# Reading a Nanobody Interface on an Inositol-Phosphate Phosphatase

The surface that the binder covers is mostly helical and has three characters. One helical stretch offers small side chains, largely alanine and threonine, so it is shallow and lightly greasy. A second mixes oily residues with charged ones. Beside them, a serine-rich loop adds polar groups. The target is an inositol-phosphate phosphatase from Actinomycetes, and the chain shown may be one domain of it. The binder is a nanobody of 116 residues. Every structure and every verdict here is computed from a modelled interface, not measured, so whether any of these designs really binds is unknown.

Target sequence: MSVFDVIGCSADELLNVGVAMAARGANVIRDLHGETGTISFKSSPTDAVTAADAASDTAIRGVLAARRVGDGLISEDGPPAASSTALRWVVDPLDGTTNYVHGLPHIAVSVACEALVDGAWQAIVGVVSDVLRDEVFSAVLGCGARLGEAAISVNEPVTLSRAVVATGFGYRPAVRQRQADALRRVAPIVADVRATGSSALDLCWTAAGRIDAYWEDELSPWDWAAGRLIVREAGGWTSVLGDGILAAGPHLHAELDTLLTG

Starting binder sequence: EVQLVESGGGQVETGGSLRLSCQASGSETTIDFAAWFRQRPGKEREFVATIIVIGGSTTYGSSVKGRFTISRDNAKSTVYLQMNSLKPEDTAVYYCYAITPDSSSWGQGTQVTVSS

The predicted pose of the binder on its target:
């Protein structure tokens, strides 16, 4: 008996809702990004990202309200909504806000659906839209991961010395010091390092085999909820790292976990 | 598809007031989110104000906060920008952007000119 049988909802319906949510968010971000262009007045970068974030959040909520009466919502922006259906959506309306402000292309919308099963919330659908590349990564629990309609998988096996790994940095100086210490341990050992500025996209790129691993130790649930399912459905392993995540193919995950937690 | 039409622009003296309107028409006209942007001569388009339905929240650009007020009228499918204490640097083409349940769109813009 699948989780979809237990909750009484089809996988296709929930995936289609998630794709529509991510698409509407991405469309309004593109509308505002294209019209404001590269907003280069550094004195008010908050104004531009605030408008795009609010527009994306509003568009996503509009889809949810039209398609799914009673589902819950956890979003980086705006008020949460309680679930009466045992389903909830975990949303980051605009991942990569620093990239958005600076006109860098790594910006995304992240949407996950979770089902309450046996007292615990379980991710069953994940969708991440790469807004400016117009690429859509998705996964359904038990059905694998996709980029568009193409199946994707992590790179496996990958040894540390051949790995291209991604990471990111938090805001506070003490957190960044800890993250820099972790990077000092990793950088001499791996083939190369990236810091792209979008957690959602780094997870998806790991799932697609574009990079070999991603870690970051201070994140919010909406940063990884969709990407974690996408990595797992692509044959990858994920584990908790501080308040964040470590994601890679099985071989590399085991080696990085030792290095990062040792 | 939603179509947006701005109106209420024109010429006004420094210190004066204008009220801009942005009216939605087409297949779905409930406005869930709206924003005003403006483009001053020789400058890039810049943020002015937003209004969102959920929570009723409004946000303003720093250069207009305290002088401009965004509001909406659901019955008329219209968003307003009340502009008070106008200055010559407020001279711009003002554009509205709005999100309805199934569409999003920019208006064509309306000219505001504030004379010294």
């Amino acid at each position: 008996m699948s989780v979809f049988d237990v909750i009484g909802c089809s996988a296709d319906e929930l995936l289609n809702v998630g794709v529509a949510m991510a698409a509407r968010g991405a469309n309004v971000i593109r509308d505002l990004h294209g019209e404001t262009g590269t907003i280069s007045f550094k004195s008010s970068p908050t104004d531009a990202v605030t408008a795009a974030d609010a527009a994306s959040d509003t568009a996503i909520r509009g889809v949810l309200a039209a398609r799914r009466v009673g589902d819950g919502l956890i979003s980086e922006d705006g008020p949460p909504a309680a679930s009466s259906t045992a389903l909830r959506w975990v949303v980051d309306p605009l991942d990569g806000t620093t990239n958005y402000v600076h006109g860098l292309p790594h910006i995304a919308v992240s949407v996950a659906c979770e089902a309450l099963v046996d007292g615990a919330w379980q991710a069953i659908v994940g969708v991440v839209s790469d807004v400016l590349r117009d690429e859509v990564f998705s996964a359904v629990l038990g059905c694998g991961a996709r980029l568009g309609e193409a199946a994707i998988s992590v790179n496996e096996p990958v040894t540390l010395s051949r790995a291209v790994v991604a990471t990111g940095f938090g805001y506070r100086p003490a957190v960044r010091q800890r993250q820099a210490d972790a990077l000092r341990r990793v950088a001499p050992i791996v083939a190369d390092v990236r810091a792209t500025g979008s957690s959602a996209l780094d997870l998806c790129w790991t799932a697609a085999g574009r990079i070999d691993a991603y870690w970051e130790d201070e994140l919010s649930p909406w940063d990884w909820a969709a990407g974690r399912l996408i990595v797992r459905e692509a044959g990858g392993w994920t584990s908790v790292l501080g308040d964040g995540i470590l994601a890679a193919g099985p071989h590399l995950h085991a080696e990085l976990d030792t290095l990062l937690t040792g | 598809e939603v179509q947006l039409v701005e109106s209420g622009g024109g010429q006004v003296e420094t210190g004066g007031s204008l009220r801009l309107s942005c009216q939605a028409s087409g297949s779905e006209t409930t406005i869930d989110f709206a924003a005003w942007f403006r483009q001053r001569p020789g400058k890039e388009r810049e943020f002015v104000a937003t209004i969102i339905v959920i929570g009723g929240s409004t946000t303003y650009g720093s250069s207009v906060k305290g002088r401009f007020t965004i509001s909406r009228d659901n019955a008329k499918s219209t968003v307003y920008l009340q502009m008070n204490s106008l200055k010559p640097e407020d001279t711009a083409v003002y554009y509205c952007y709005a999100i309805t349940p199934d569409s999003s769109s920019w208006g064509q813009g309306t000219q505001v000119t504030v004379s010294s």

Residues are numbered sequentially along each chain. On the target, the small-residue stretch includes A51, A54, A55, T58 and A59, the mixed one runs from R24 to L32, and the loop spans I39 to S44. In the starting model, binder F33, in CDR1, lies against target A54, A55 and T58. From CDR3, binder I99 touches V28 and A55, while Y97 sits against D31 and L32 and hydrogen-bonds to D31. Binder S104 also hydrogen-bonds to D31, and the backbones of T100 and P101 do the same to R24. The framework contributes F37 against L32, F47 against A51, R45 in a salt bridge with E35, and W106, whose side chain hydrogen-bonds to the backbone of D31.

Each round changes the running best, which at first is the starting design.

## 1. F to W at position 33

The mutation is F to W at position 33 in CDR1. The modelled interface deteriorates sharply, and the running best stays as it is. The original F33 rests on target A54, A55 and T58. W33 keeps all three and adds A51, yet the hydrogen bond between binder S104 and target D31 disappears. A likely reason is size: the larger tryptophan ring may gain its extra contact only by disturbing the rest of the interface.

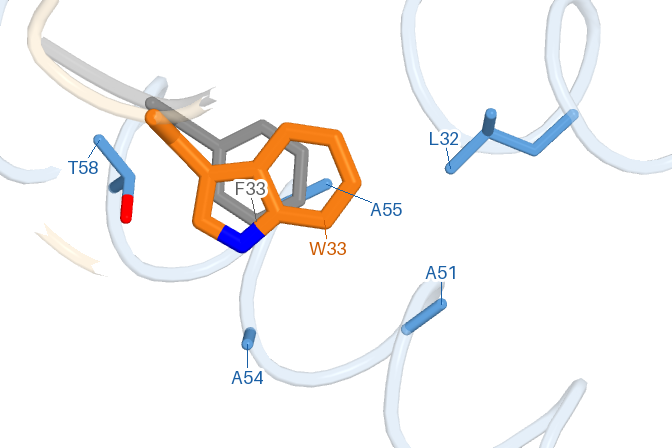
F to W at position 33, with the old side chain in gray, the new one in orange, and target residues L32, A51, A54, A55 and T58 in blue. Throughout, dashed lines are the polar contacts of just the one model drawn; some don't hold up in repeat predictions, and the text doesn't count them.

## 2. I to V at position 99

The mutation is I to V at position 99 in CDR3. It is favored by the calculation, and V99 is carried forward in the new running best. I99 touches target V28 and A55, whereas V99 sits against A59. Elsewhere, binder F33 now also reaches A51. Valine is as oily as isoleucine but smaller, which may suit a surface of small side chains, though the contacts alone do not settle the matter.

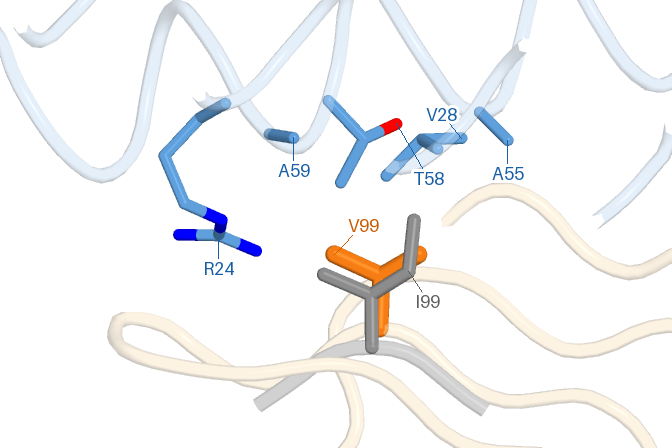
I to V at position 99, near target residues R24, V28, A55, T58 and A59.

## 3. T to V at position 100

The mutation is T to V at position 100 in CDR3. The calculation sees essentially no change, and the running best is kept. Before and after, the contact recorded here is a hydrogen bond from the binder's own backbone to target R24. Because the side chain takes no part in it, trading a hydroxyl for a methyl group probably matters little.

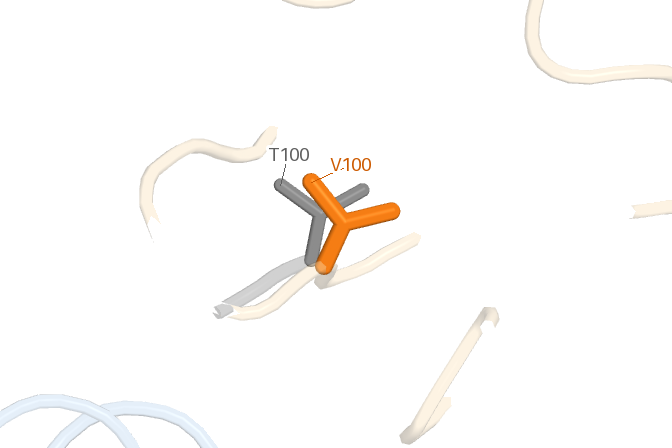
T to V at position 100, where no target residue is close enough to be drawn.

## 4. S to W at position 104

The mutation is S to W at position 104 in CDR3. It is predicted to impair binding severely, so S104 stays. In the running best, S104 is a small polar residue hydrogen-bonded to target D31. With W104 the model finds no placement it can trust, so no new contacts can be read. The bulk of tryptophan is a plausible cause, since the site holds a much smaller side chain.

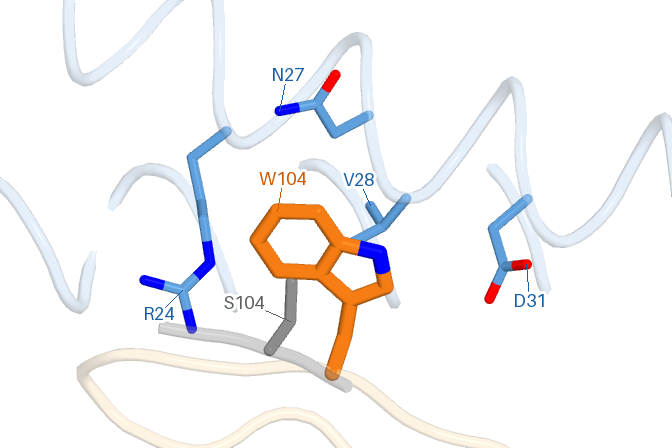
S to W at position 104, near target residues R24, N27, V28 and D31.

## 5. D to N at 32, F to L at 33, Y to W at 97

Three mutations arrive together: D to N at position 32 and F to L at position 33, both in CDR1, and Y to W at position 97 in CDR3. The combination is strongly disfavored by the calculation, and the running best stands. Before the change, D32 only grazes target T58, F33 covers A51, A54, A55 and T58, and Y97 leans on V28, D31 and L32 while hydrogen-bonding to D31. Afterwards no dependable arrangement emerges. Two main contact residues change at once, so the blame cannot be assigned to either.

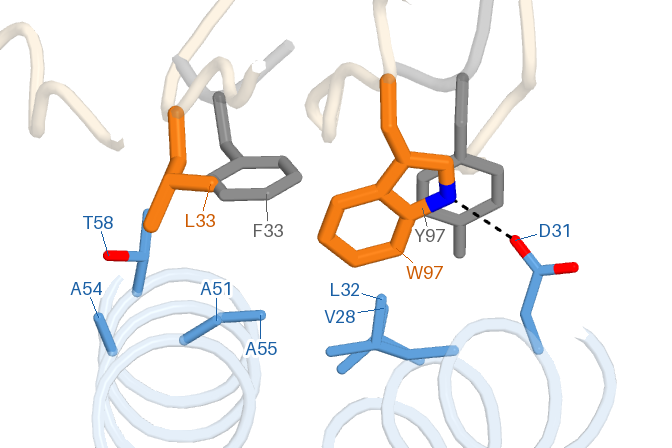
Y to W at position 97 and F to L at position 33, near target residues V28, D31, L32, A51, A54, A55 and T58.

## 6. S to D at position 104

The mutation is S to D at position 104. The modelled interface deteriorates sharply, and S104 is retained. The serine's hydrogen bond to target D31 is replaced by a salt bridge from D104 to R24 and a contact with V28. However, D104 also lies close to D31, which carries the same negative charge. Binder Y97 loses its hydrogen bond to D31, and F33 loses A51. Repulsion between the two acids probably outweighs the attraction to R24.

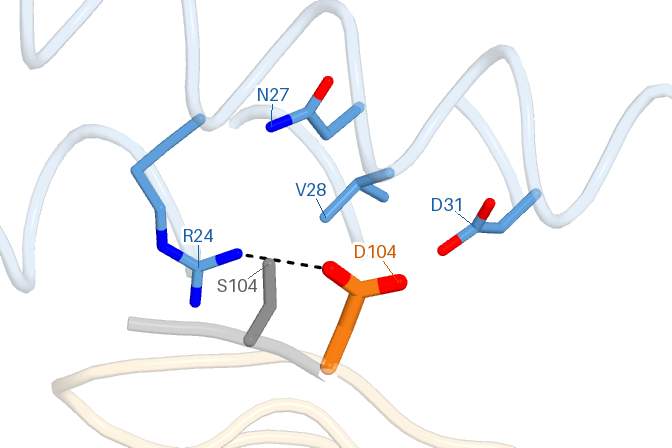
S to D at position 104, near target residues R24, N27, V28 and D31.

## 7. Y to F at position 97

The mutation is Y to F at position 97, which removes a single hydroxyl group. It is predicted to improve binding, and F97 joins V99 in the new running best. Y97 hydrogen-bonds to target D31 and rests on V28, D31 and L32. F97 gives up the hydrogen bond but keeps all three packing contacts, and binder V99 now meets V28 as well. The gain suggests that an oily ring suits the neighborhood of V28 and L32 better than one carrying a polar group.

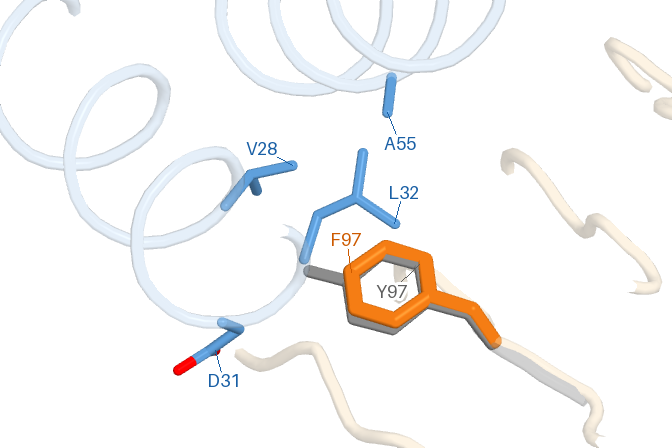
Y to F at position 97, with the old binder laid onto the new pose, near target residues V28, D31, L32 and A55.

## 8. S to G at position 104

The mutation is S to G at position 104. It is disfavored by the calculation, and S104 remains. The serine's hydrogen bond to target D31 gives way to one from the backbone of G104 to the same residue, and binder W106 gains a contact with I39. Neither makes up the difference. Glycine has no hydroxyl to offer D31, which is the likeliest explanation.

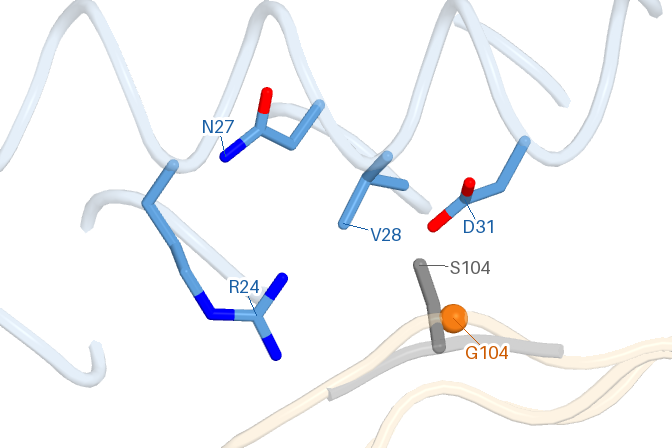
S to G at position 104, near target residues R24, N27, V28 and D31.

## 9. I to V at 52, F to L at 97, S to T at 104

This round combines I to V at position 52 in CDR2 with F to L at position 97 and S to T at position 104, both in CDR3. The modelled interface deteriorates sharply, leaving the running best untouched. There, I52 rests on target A54, F97 covers V28, D31 and L32, and S104 hydrogen-bonds to D31. The triple variant yields no reliable pose, so its contacts explain nothing, and the round cannot say which substitution does the harm.

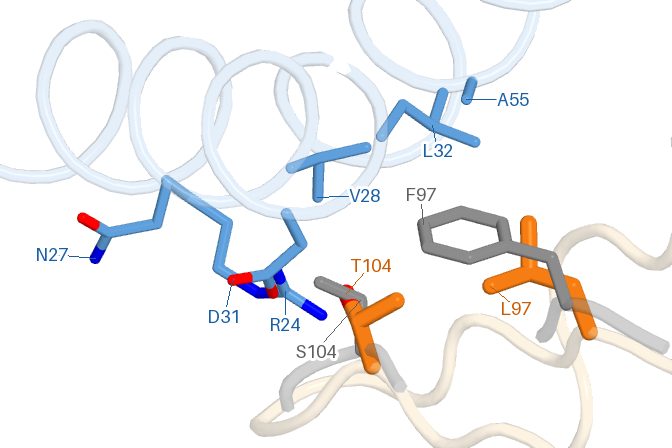
S to T at position 104 and F to L at position 97, near target residues R24, N27, V28, D31, L32 and A55.

## 10. D to E at 32, I to E at 52, T to N at 59

The mutations are D to E at position 32 in CDR1, with I to E at position 52 and T to N at position 59 in CDR2. Together they are predicted to impair binding, and none is kept. E32 stays at the margin, near target T58 and now G62, and N59 skims target T50 just as T59 did. The clearest change is at position 52: I52 rests on A54, while E52 loses that contact and sits near D57, another acid. Like charges may therefore contribute, though the round does not isolate them. A new contact between binder W106 and target I39 does not rescue the variant.

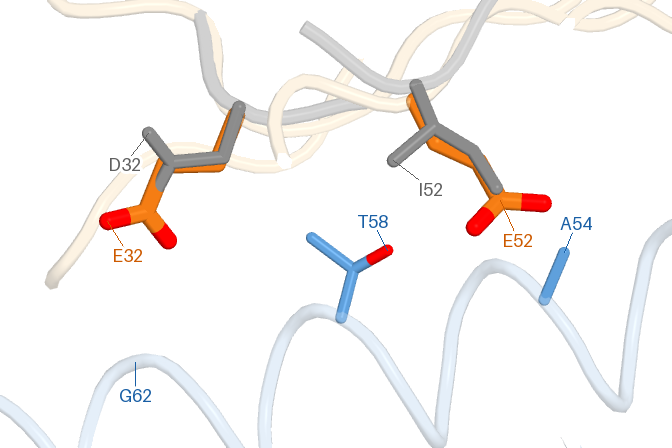
I to E at position 52 and D to E at position 32, near target residues A54, T58 and G62.

## 11. I to V at position 52

The mutation is I to V at position 52, now on its own. The calculation rates it about level with the running best, which keeps I52. The isoleucine's contact with target A54 loosens into a light touch on A54 and T58, while binder W106 gains I39. Both side chains are oily and similar in size, which fits the small effect. The result also suggests that this substitution alone does not account for the collapse in round 9.

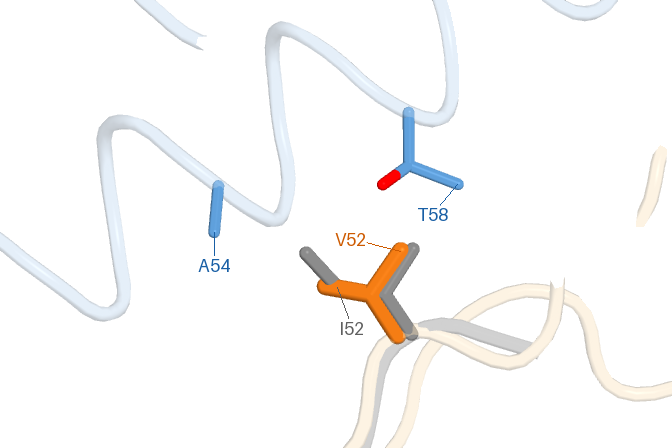
I to V at position 52, near target residues A54 and T58.

## 12. F to L at position 33

The mutation is F to L at position 33, tested alone. The modelled interface deteriorates, and F33 stays. Both side chains touch target A54, A55 and T58, so the list of contacts does not explain the loss. What leucine lacks is the aromatic ring, and that ring may cover the small residues better.

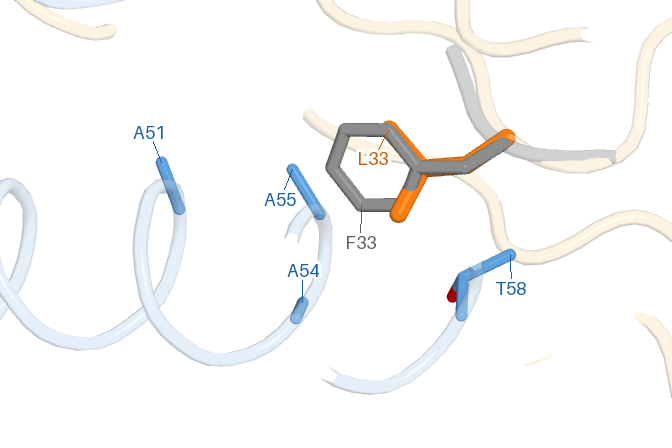
F to L at position 33, near target residues A51, A54, A55 and T58.

## 13. D to L at 32, T to Y at 50, G to S at 55

Three mutations come together: D to L at position 32 in CDR1, and T to Y at position 50 and G to S at position 55 in CDR2. The combination is favored by the calculation, and all three enter the new running best. Binder T50 touches only target A51, whereas Y50 spreads over target T50, A51 and A54. L32 remains at the edge, near T58 and G62, and position 55 has no steady target contact before or after. Binder W106 also gains I39. The broad aromatic contact of Y50 is the most visible change, but no variant separates it from its companions.

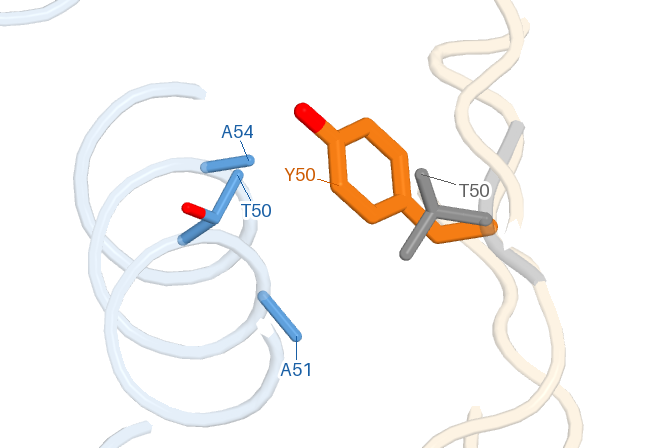
T to Y at position 50, near target residues T50, A51 and A54.

## 14. L to D at 32, Y to T at 50, F to Y at 97

This round restores three earlier residues: L to D at position 32, Y to T at position 50 and F to Y at position 97. It is predicted to impair binding severely, so L32, Y50 and F97 all stay. Y97 recovers its hydrogen bond to target D31, but T50 retains only A51 of the surface that Y50 covers. Binder I52 gains A54, while the backbone of P101 loses its hydrogen bond to R24. The shrunken contact at position 50 may matter, but the three effects cannot be separated.

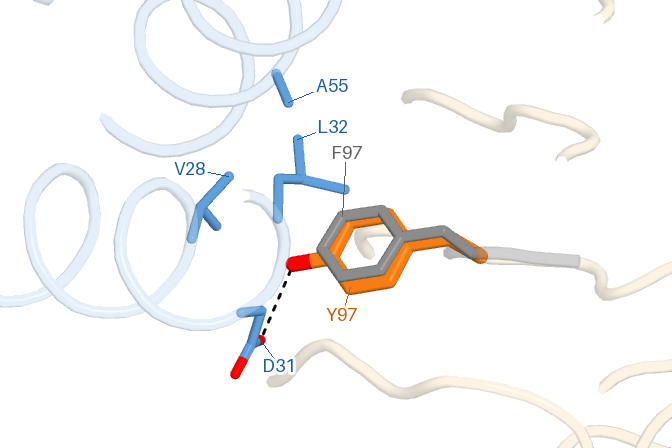
F to Y at position 97, near target residues V28, D31, L32 and A55.

## 15. I to T at 52, D to Y at 102, S to M at 104

The mutations are I to T at position 52 in CDR2, with D to Y at position 102 and S to M at position 104 in CDR3. The combination is strongly disfavored by the calculation, and the running best is unchanged. In it, I52 lightly touches target A54 and T58, D102 lies near R24, and S104 hydrogen-bonds to D31. The variant settles into no trustworthy pose. Methionine cannot replace the serine's hydroxyl, which may be part of the problem, but the other two changes could contribute too.

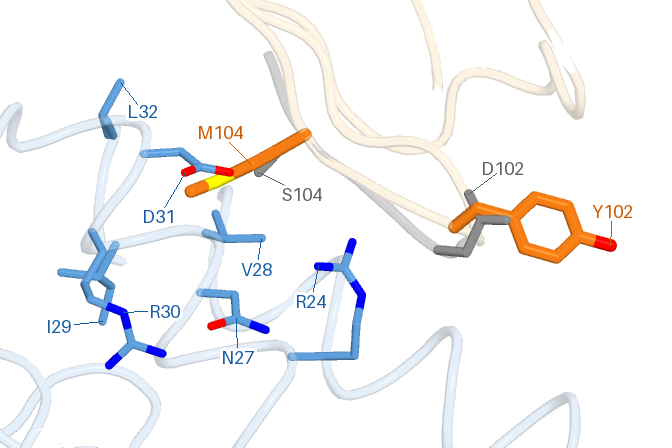
S to M at position 104 and D to Y at position 102, with the variant laid onto the earlier design's pose, near target residues R24, N27, V28, I29, R30, D31 and L32.

## The final design

The best design is the running best from round 13. It differs from the start by D32L, T50Y, G55S, Y97F and I99V, and its modelled interface is far better.

Final binder sequence: EVQLVESGGGQVETGGSLRLSCQASGSETTILFAAWFRQRPGKEREFVAYIIVISGSTTYGSSVKGRFTISRDNAKSTVYLQMNSLKPEDTAVYYCFAVTPDSSSWGQGTQVTVSS

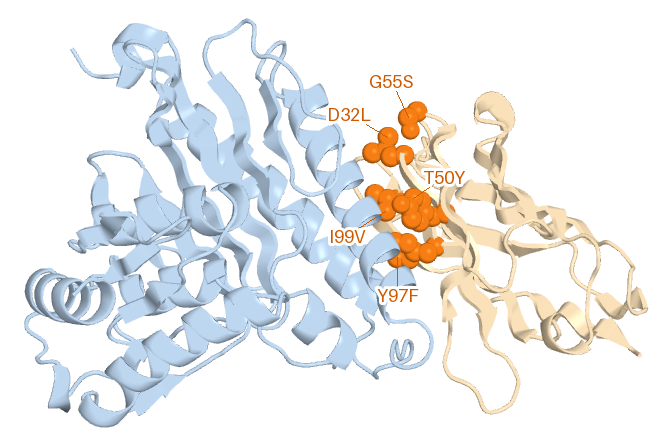
The whole final complex, with the target in pale blue, the binder in pale orange, and the side chains that differ from the start as orange spheres.

## What this target wants from a binder

The predictions favor an oily, aromatic center with a few well-placed polar contacts. At position 33, phenylalanine suits target A54, A55 and T58: tryptophan and leucine each do worse alone. At position 97, phenylalanine is preferred to tyrosine against V28, D31 and L32, so a hydrogen bond to D31 is not worth having at any price. Position 99 favors valine over isoleucine. Position 50 appears to welcome tyrosine over T50, A51 and A54, although that rests on combined mutations.

Position 104 calls for serine, whose hydrogen bond to D31 survives in the final model. Tryptophan, aspartate and glycine all fail there alone, and threonine and methionine appear only in failed combinations. Position 52 tolerates isoleucine or valine, and position 100 accepts threonine or valine because its backbone makes the contact with R24. In the untested framework, F37, F47 and W106 add oily contacts, and E44 hydrogen-bonds to S40 and S43 in the loop.

What the predictions advise against is negative charge beside D31, and probably beside D57, as well as bulk at position 104. They also show that a longer list of contacts does not guarantee a better interface.